# Substitutions in a nanobody against a PIN domain protein

The target is a PIN domain-containing protein from Alphaproteobacteria. Its binding site is a largely helical surface mixing aromatic, aliphatic and charged side chains.

Target sequence: MRRSWQKRADIMIAIDTNIVVRYLTGDHPEQSNRARSIVNEQPVFVAVTIALETEWVLRSAYGYSRFESASALRAFCGLPTVNVEDADCIAEALDLVEKSMDFGDALHLTRTAHCDGFVTFDRKLVKTAQAAGRRSVGEA

Starting nanobody: EVQLVESGGGLVQPGRSLTLSCAASGFIPSGALVGWYRQAPGKQRELVAAIVDGRVEYADSVKGRFTISRDNAKNSIYLQMNSLRPEDTALYYCAARDFLDNEEYWGQGTQVTVSS

The predicted pose of the binder on its target:
Amino acid sequence: MRRSWQKRADIMIAIDTNIVVRYLTGDHPEQSNRARSIVNEQPVFVAVTIALETEWVLRSAYGYSRFESASALRAFCGLPTVNVEDADCIAEALDLVEKSMDFGDALHLTRTAHCDGFVTFDRKLVKTAQAAGRRSVGEA
Amino acid sequence: EVQLVESGGGLVQPGRSLTLSCAASGFIPSGALVGWYRQAPGKQRELVAAIVDGRVEYADSVKGRFTISRDNAKNSIYLQMNSLRPEDTALYYCAARDFLDNEEYWGQGTQVTVSS
Repeated sequence: MRRSWQKRADIMIAIDTNIVVRYLTGDHPEQSNRARSIVNEQPVFVAVTIALETEWVLRSAYGYSRFESASALRAFCGLPTVNVEDADCIAEALDLVEKSMDFGDALHLTRTAHCDGFVTFDRKLVKTAQAAGRRSVGEA
Repeated sequence: EVQLVESGGGLVQPGRSLTLSCAASGFIPSGALVGWYRQAPGKQRELVAAIVDGRVEYADSVKGRFTISRDNAKNSIYLQMNSLRPEDTALYYCAARDFLDNEEYWGQGTQVTVSS
């Protein structure tokens, strides 16, 4: 189908976590090759929840450190065919990981920056966020 | 293809310094992670220090004591290890990891032993 036209206007294919993980890890030769083809052949869309899950899967299933997972995700999101939901919030969240914040927590914070504050029971998150200059984060 | 060769390991006393070097042969993409990992006996391999696209990160246990640097002209990566502790005893690996191409290159490792 793609070969009958160079490309079709406005085609964008959403991809799930496993496509991103296979792309980044290459751990399943057949599926990883297919993931690469999908991502390289047309515009793809990554929902914010897929980005969140991908970071967690890389750490929990593949033993990546937080820096490695953040670095891999940053590289993937920068690919020319990859379109990411809420890209500015994700980029900010990845920057907060460099300040020792969990990516999921960071993403929750950046996506709620329009609010007057953020409350949590997680004392570590409060300390980390305030150390990173997010003074509107407080203990419930 | 990239080959990585570490050097500079050895036996040192606590509190002393050591510099590890990693000579790379071949092209390492600018977006690849380059860094140092270590594995102590009975433990999992852990990231010690890394550079990705100008961003530098250290394991908490080595912050303030270790410094990673990269000399692109010599295609080399260095780890300056100051104030060494017995807990730093490990086999140290140089690595280059290109997440976008699924390419991982690892050296054979150089042993660092910190003992009285």

Every complex here is a model, and every outcome is predicted rather than measured. Numbering runs sequentially along each chain, not by an antibody scheme. Each mutant is compared with its parent, the best design so far. Residues belong to the binder unless marked as the target's.

## CDR2 and the target's Phe67

Problem: Val52 rests against target Phe67 and Ser71. Does V52T cost any binding?

Solution: Yes, predicted binding falls sharply, and no reliable complex emerges. Threonine is similar in size, so the likely trouble is a hydroxyl placed against a nonpolar ring.

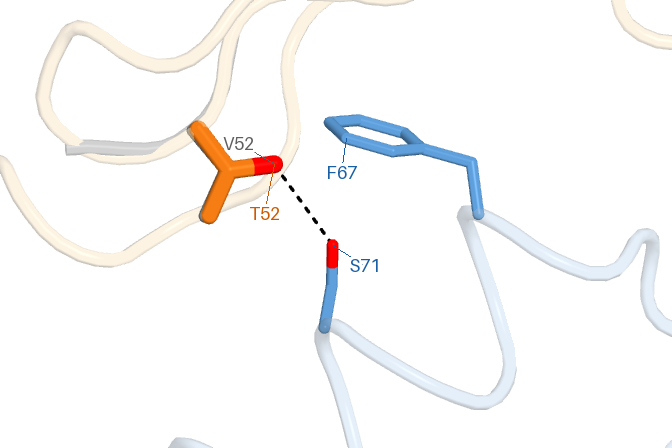
V52T beside target Phe67 and Ser71, with the old side chain gray, the new one orange and target residues blue. Only one of the repeated predictions is pictured each time, with dashes for its possible hydrogen bonds; the text counts only contacts that most of the models share.

Problem: Glu57 also lies against target Phe67. The claim is that E57I binds better. Agree or disagree?

Solution: Disagree; it is predicted to bind far worse, with no trustworthy placement. Despite its aromatic neighbor, this position may need a polar or acidic group.

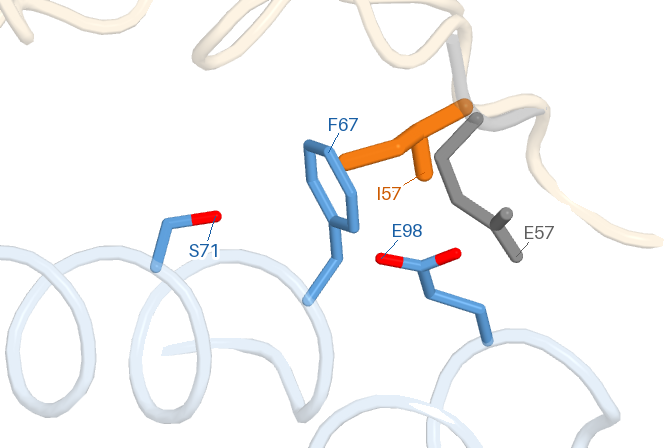
E57I overlaid on the parent's pose, with target Phe67, Ser71 and Glu98.

Problem: Glu57 meets target Phe67, while Val56 and Asp98 have no lasting contacts. Does V56T+E57D+D98N strengthen binding?

Solution: Yes, predicted binding strengthens, and this becomes the parent. Asp57 stays on target Phe67, Thr56 grazes it, Asn98 remains free, and Leu33 now reaches target Glu68. The fit may be closer, but this mutant cannot show which substitution helps.

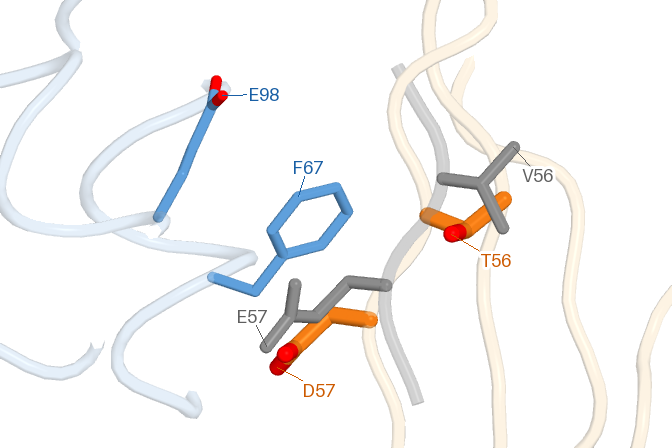
V56T and E57D with target Phe67 and Glu98.

Problem: Ala50 sits against target Phe67. Does A50G strengthen or weaken the complex?

Solution: It strengthens the modelled complex and is carried forward. Gly50 only brushes the ring, while Asp60 gains a salt bridge to target Arg66, although the like-charged Lys63 also approaches that arginine. Removing the methyl may let the surfaces settle together.

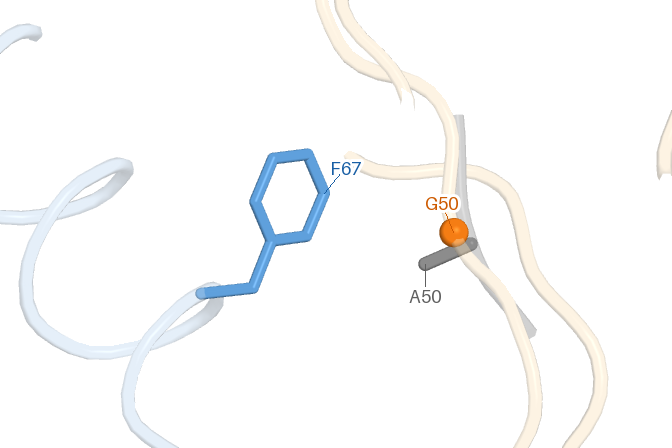
A50G beside target Phe67.

## The CDR loops across the site

Problem: Arg55 pairs with target Glu98 beside target Arg74. Phe99 contacts the target's Tyr64, Glu68, Ser71 and Ala72. Asn102 hydrogen-bonds to target Arg36 and the target backbone at Tyr23 and Leu24. Is R55Y+F99K+N102Q a good or bad idea?

Solution: A bad idea; predicted binding drops steeply. The binder sits differently, and none of the new residues holds a contact. Losing a salt bridge, aromatic packing and hydrogen bonds could each contribute.

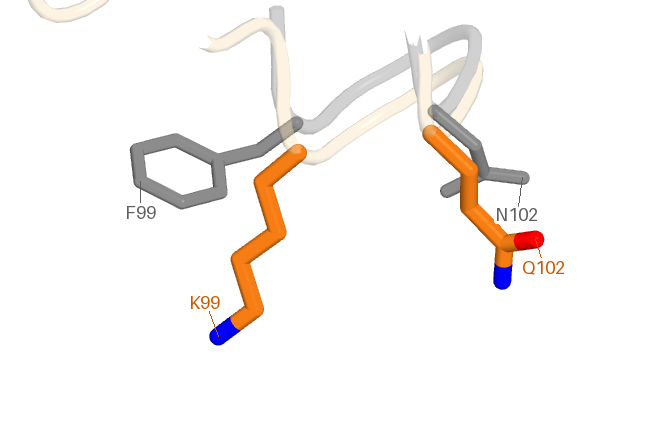
F99K and N102Q, with the parent overlaid on the new pose.

Problem: Gly50 grazes target Phe67, Leu100 lies on target Ala75 and Leu79, and Glu104 has no regular partner. Does G50A+L100I+E104Y cost any binding?

Solution: Yes, the predicted loss is large. Ala50 presses on target Phe67, Ile100 keeps leucine's contacts, and Tyr104 skims target Tyr64. Leu47 leaves target Phe67, and a salt bridge the parent makes between Asp57 and target Arg66 disappears. The restored methyl may wedge the surfaces apart, though the other substitutions could share the blame.

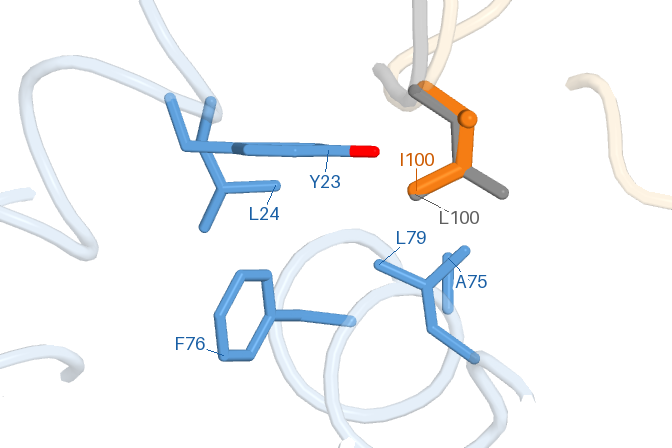
L100I among target Tyr23, Leu24, Ala75, Phe76 and Leu79.

Problem: Ala32 and Asp53 lack stable contacts, and Gly50 brushes target Phe67. The claim is that A32P+G50A+D53G beats the parent. Agree or disagree?

Solution: Disagree; predicted binding is far worse, with no dependable placement. The contacts do not explain so large a loss, but proline and glycine could reshape the loops.

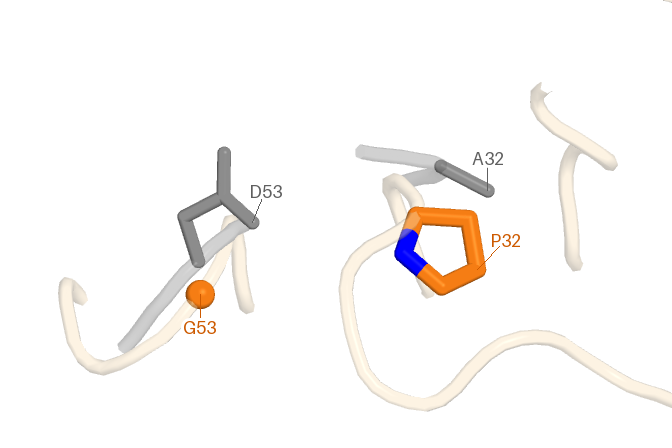
A32P and D53G overlaid on the parent's pose.

Problem: Gly50 makes only glancing contact with target Phe67. Does G50L strengthen binding?

Solution: No, predicted binding gets much weaker. Leu50 reaches target Phe67 and Glu68, but Leu47 loses both, and Tyr37 stops packing against that glutamate. The added bulk seems to displace framework contacts, outweighing a new hydrogen bond from Asn102 to target Gly26.

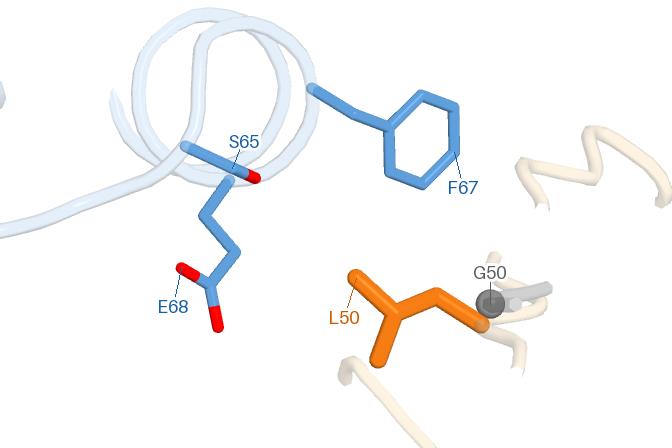
G50L with target Ser65, Phe67 and Glu68.

Problem: Thr56 grazes target Phe67, Arg97 forms a salt bridge with target Glu68, and Leu100 covers target Ala75 and Leu79. Does T56Q+R97L+L100I strengthen or weaken the complex?

Solution: It weakens the modelled complex. Gln56 still grazes the ring and Ile100 adds target Tyr23, but Leu97 hardly reaches the glutamate. The missing salt bridge is a plausible cause, though not isolated here.

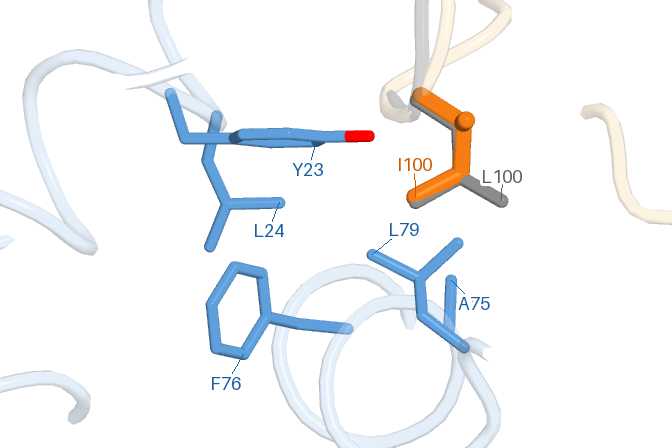
L100I with target Tyr23, Leu24, Ala75, Phe76 and Leu79.

Problem: Leu33 meets target Phe67 and Glu68, Asp57 pairs with target Arg66, and Asp101 skims target Arg36. Is L33V+D57E+D101P a good or bad idea?

Solution: A bad idea; predicted binding drops heavily, leaving no convincing complex. The starting design tolerates Glu57, so suspicion falls more on the shorter Val33 or on Pro101 constraining CDR3.

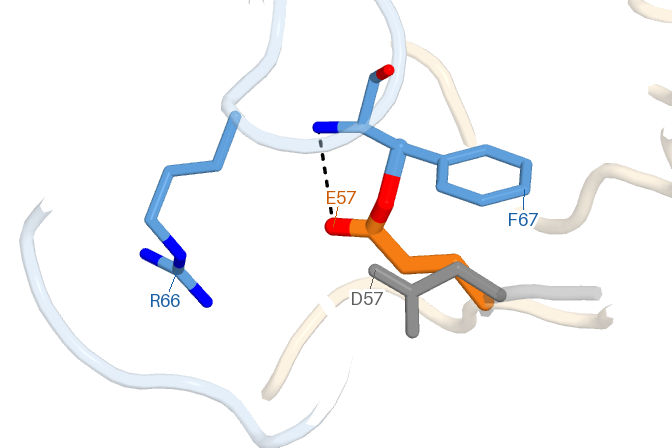
D57E beside target Arg66 and Phe67.

## Charged and polar positions in CDR2 and CDR3

Problem: Asp101 lightly touches target Arg36. Does D101Q cost any binding?

Solution: No, it gains predicted binding and becomes the parent. Gln101 touches that arginine just as lightly, so the contacts do not explain the gain.

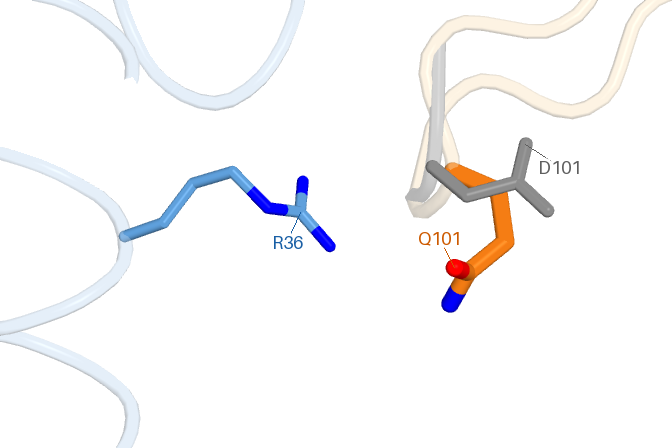
D101Q beside target Arg36.

Problem: Arg97 pairs with target Glu68. The claim is that R97W is the better binder. Agree or disagree?

Solution: Disagree; it is predicted to bind worse. Trp97 lies on target Tyr64 and Glu68, while Phe99 loses both and Asp60 parts from target Arg66. The large ring probably competes with Phe99, besides forfeiting arginine's salt bridge.

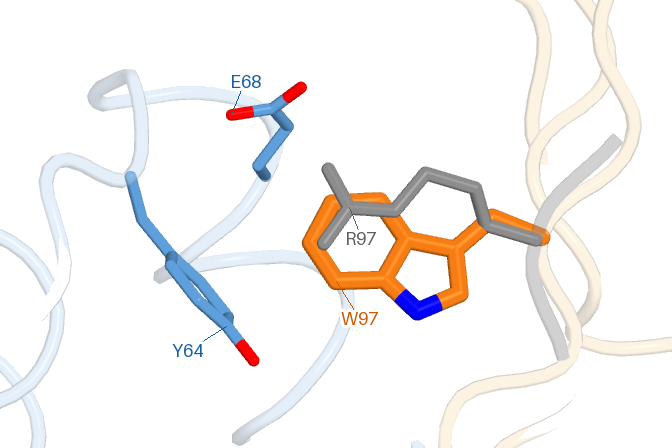
R97W with target Tyr64 and Glu68.

Problem: Arg55 forms a salt bridge with target Glu98 but sits near the like-charged target Arg74. Does R55E strengthen binding?

Solution: No, predicted binding is far weaker. Glu55 faces the negative charge of target Glu98, and Asp57 loses its bridge to target Arg66. Complementing the glutamate apparently matters more than avoiding target Arg74.

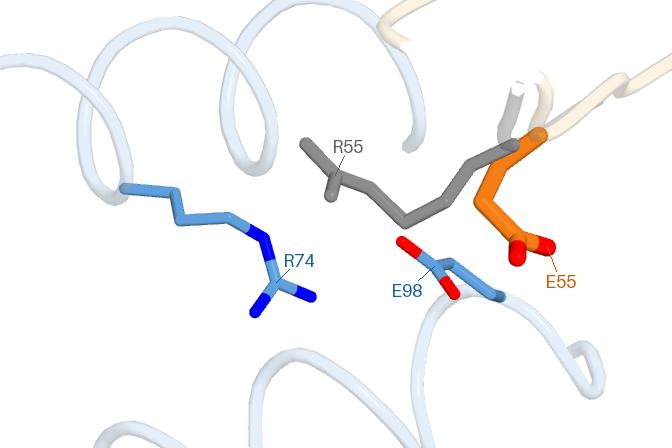
R55E with target Arg74 and Glu98.

Problem: Asn98 has no persistent contact with the target. Does N98D strengthen or weaken the complex?

Solution: Neither; predicted binding is about equal, and the parent keeps Asn98. Aspartate also finds no partner, which suggests that the earlier gain from V56T+E57D+D98N comes from position 56, 57 or both.

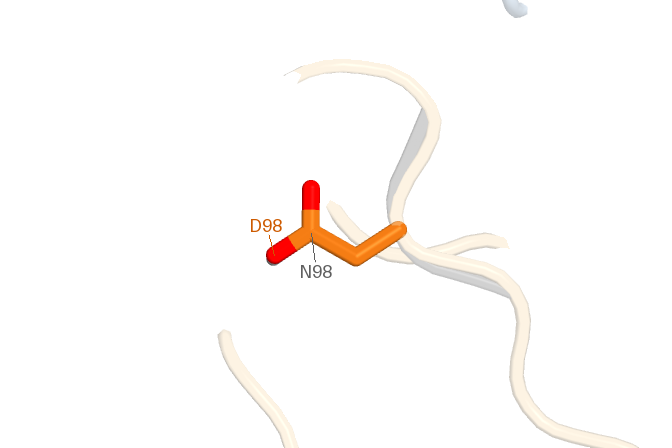
N98D in close-up.

## CDR3 and the target surface around Ala72

Problem: Gly50 brushes target Phe67, Phe99 nestles against target Tyr64 and Ala72, and Leu100 meets target Ala75 and Leu79. Is G50D+F99R+L100I a good or bad idea?

Solution: A bad idea; predicted binding falls greatly, and the binder's placement is uncertain. Two new charges enter largely nonpolar surroundings, where either could be costly.

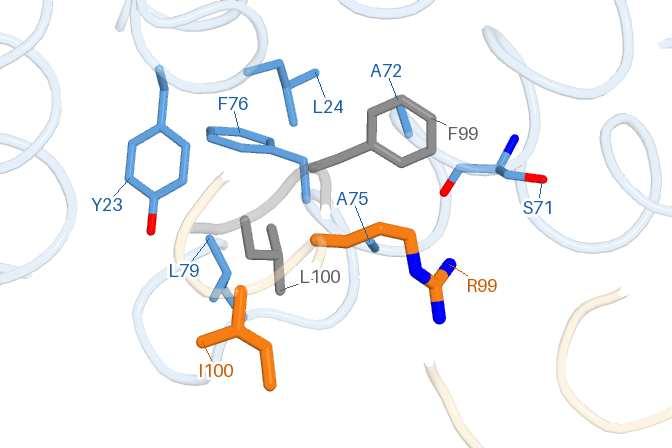
F99R and L100I overlaid on the parent's pose, near target Ser71, Ala72, Ala75 and Leu79.

Problem: Phe99 fits among target Tyr64, Glu68, Ser71 and Ala72. Does F99R alone cost any binding?

Solution: Yes, much predicted binding is lost, and no reliable complex forms. Even with a glutamate nearby, a flexible, charged chain seems unable to replace the ring's packing.

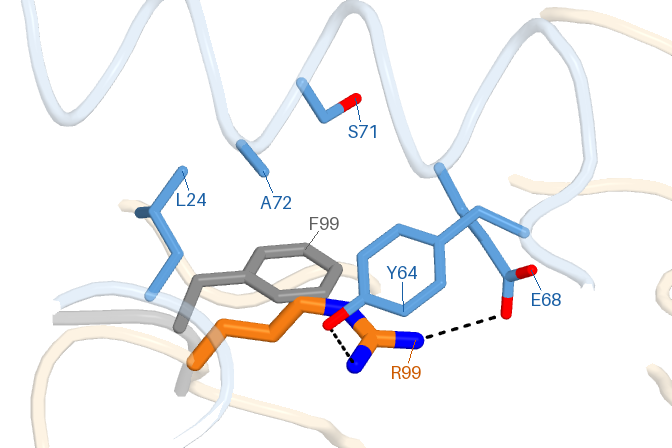
F99R among target Leu24, Tyr64, Glu68, Ser71 and Ala72.

## The whole interface

The best design carries A50G+V56T+E57D+D98N+D101Q. Its interface is modelled with confidence, and it is predicted to bind far better than the start.

Final sequence: EVQLVESGGGLVQPGRSLTLSCAASGFIPSGALVGWYRQAPGKQRELVAGIVDGRTDYADSVKGRFTISRDNAKNSIYLQMNSLRPEDTALYYCAARNFLQNEEYWGQGTQVTVSS

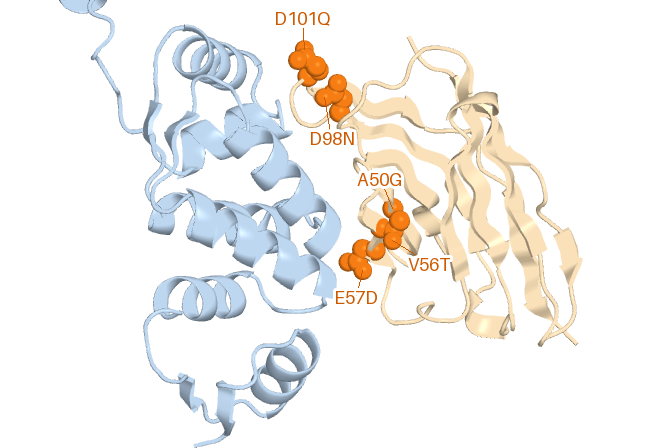
The final complex, with the target pale blue, the binder pale orange and side chains that differ from the start as orange spheres.

The predictions favor a nonpolar cradle for target Phe67, built from Leu33, Leu47 and Val52, with Gly50 leaving room. In CDR3 they favor aromatic Phe99 and neutral Gln101, alongside Leu100 on target Ala75 and Leu79 and Asn102 hydrogen-bonded to the target backbone.

Around this core, the preferred models match polar partners: Arg97 and Tyr37 with target Glu68, Arg55 with target Glu98, and Asp57 and Asp60 with target Arg66. Binder position 98 accepts asparagine or aspartate. The predictions argue against bulk at 50, a hydroxyl at 52, a negative charge at 55, hydrophobic replacements at 57 or 97, and a positive charge at 99.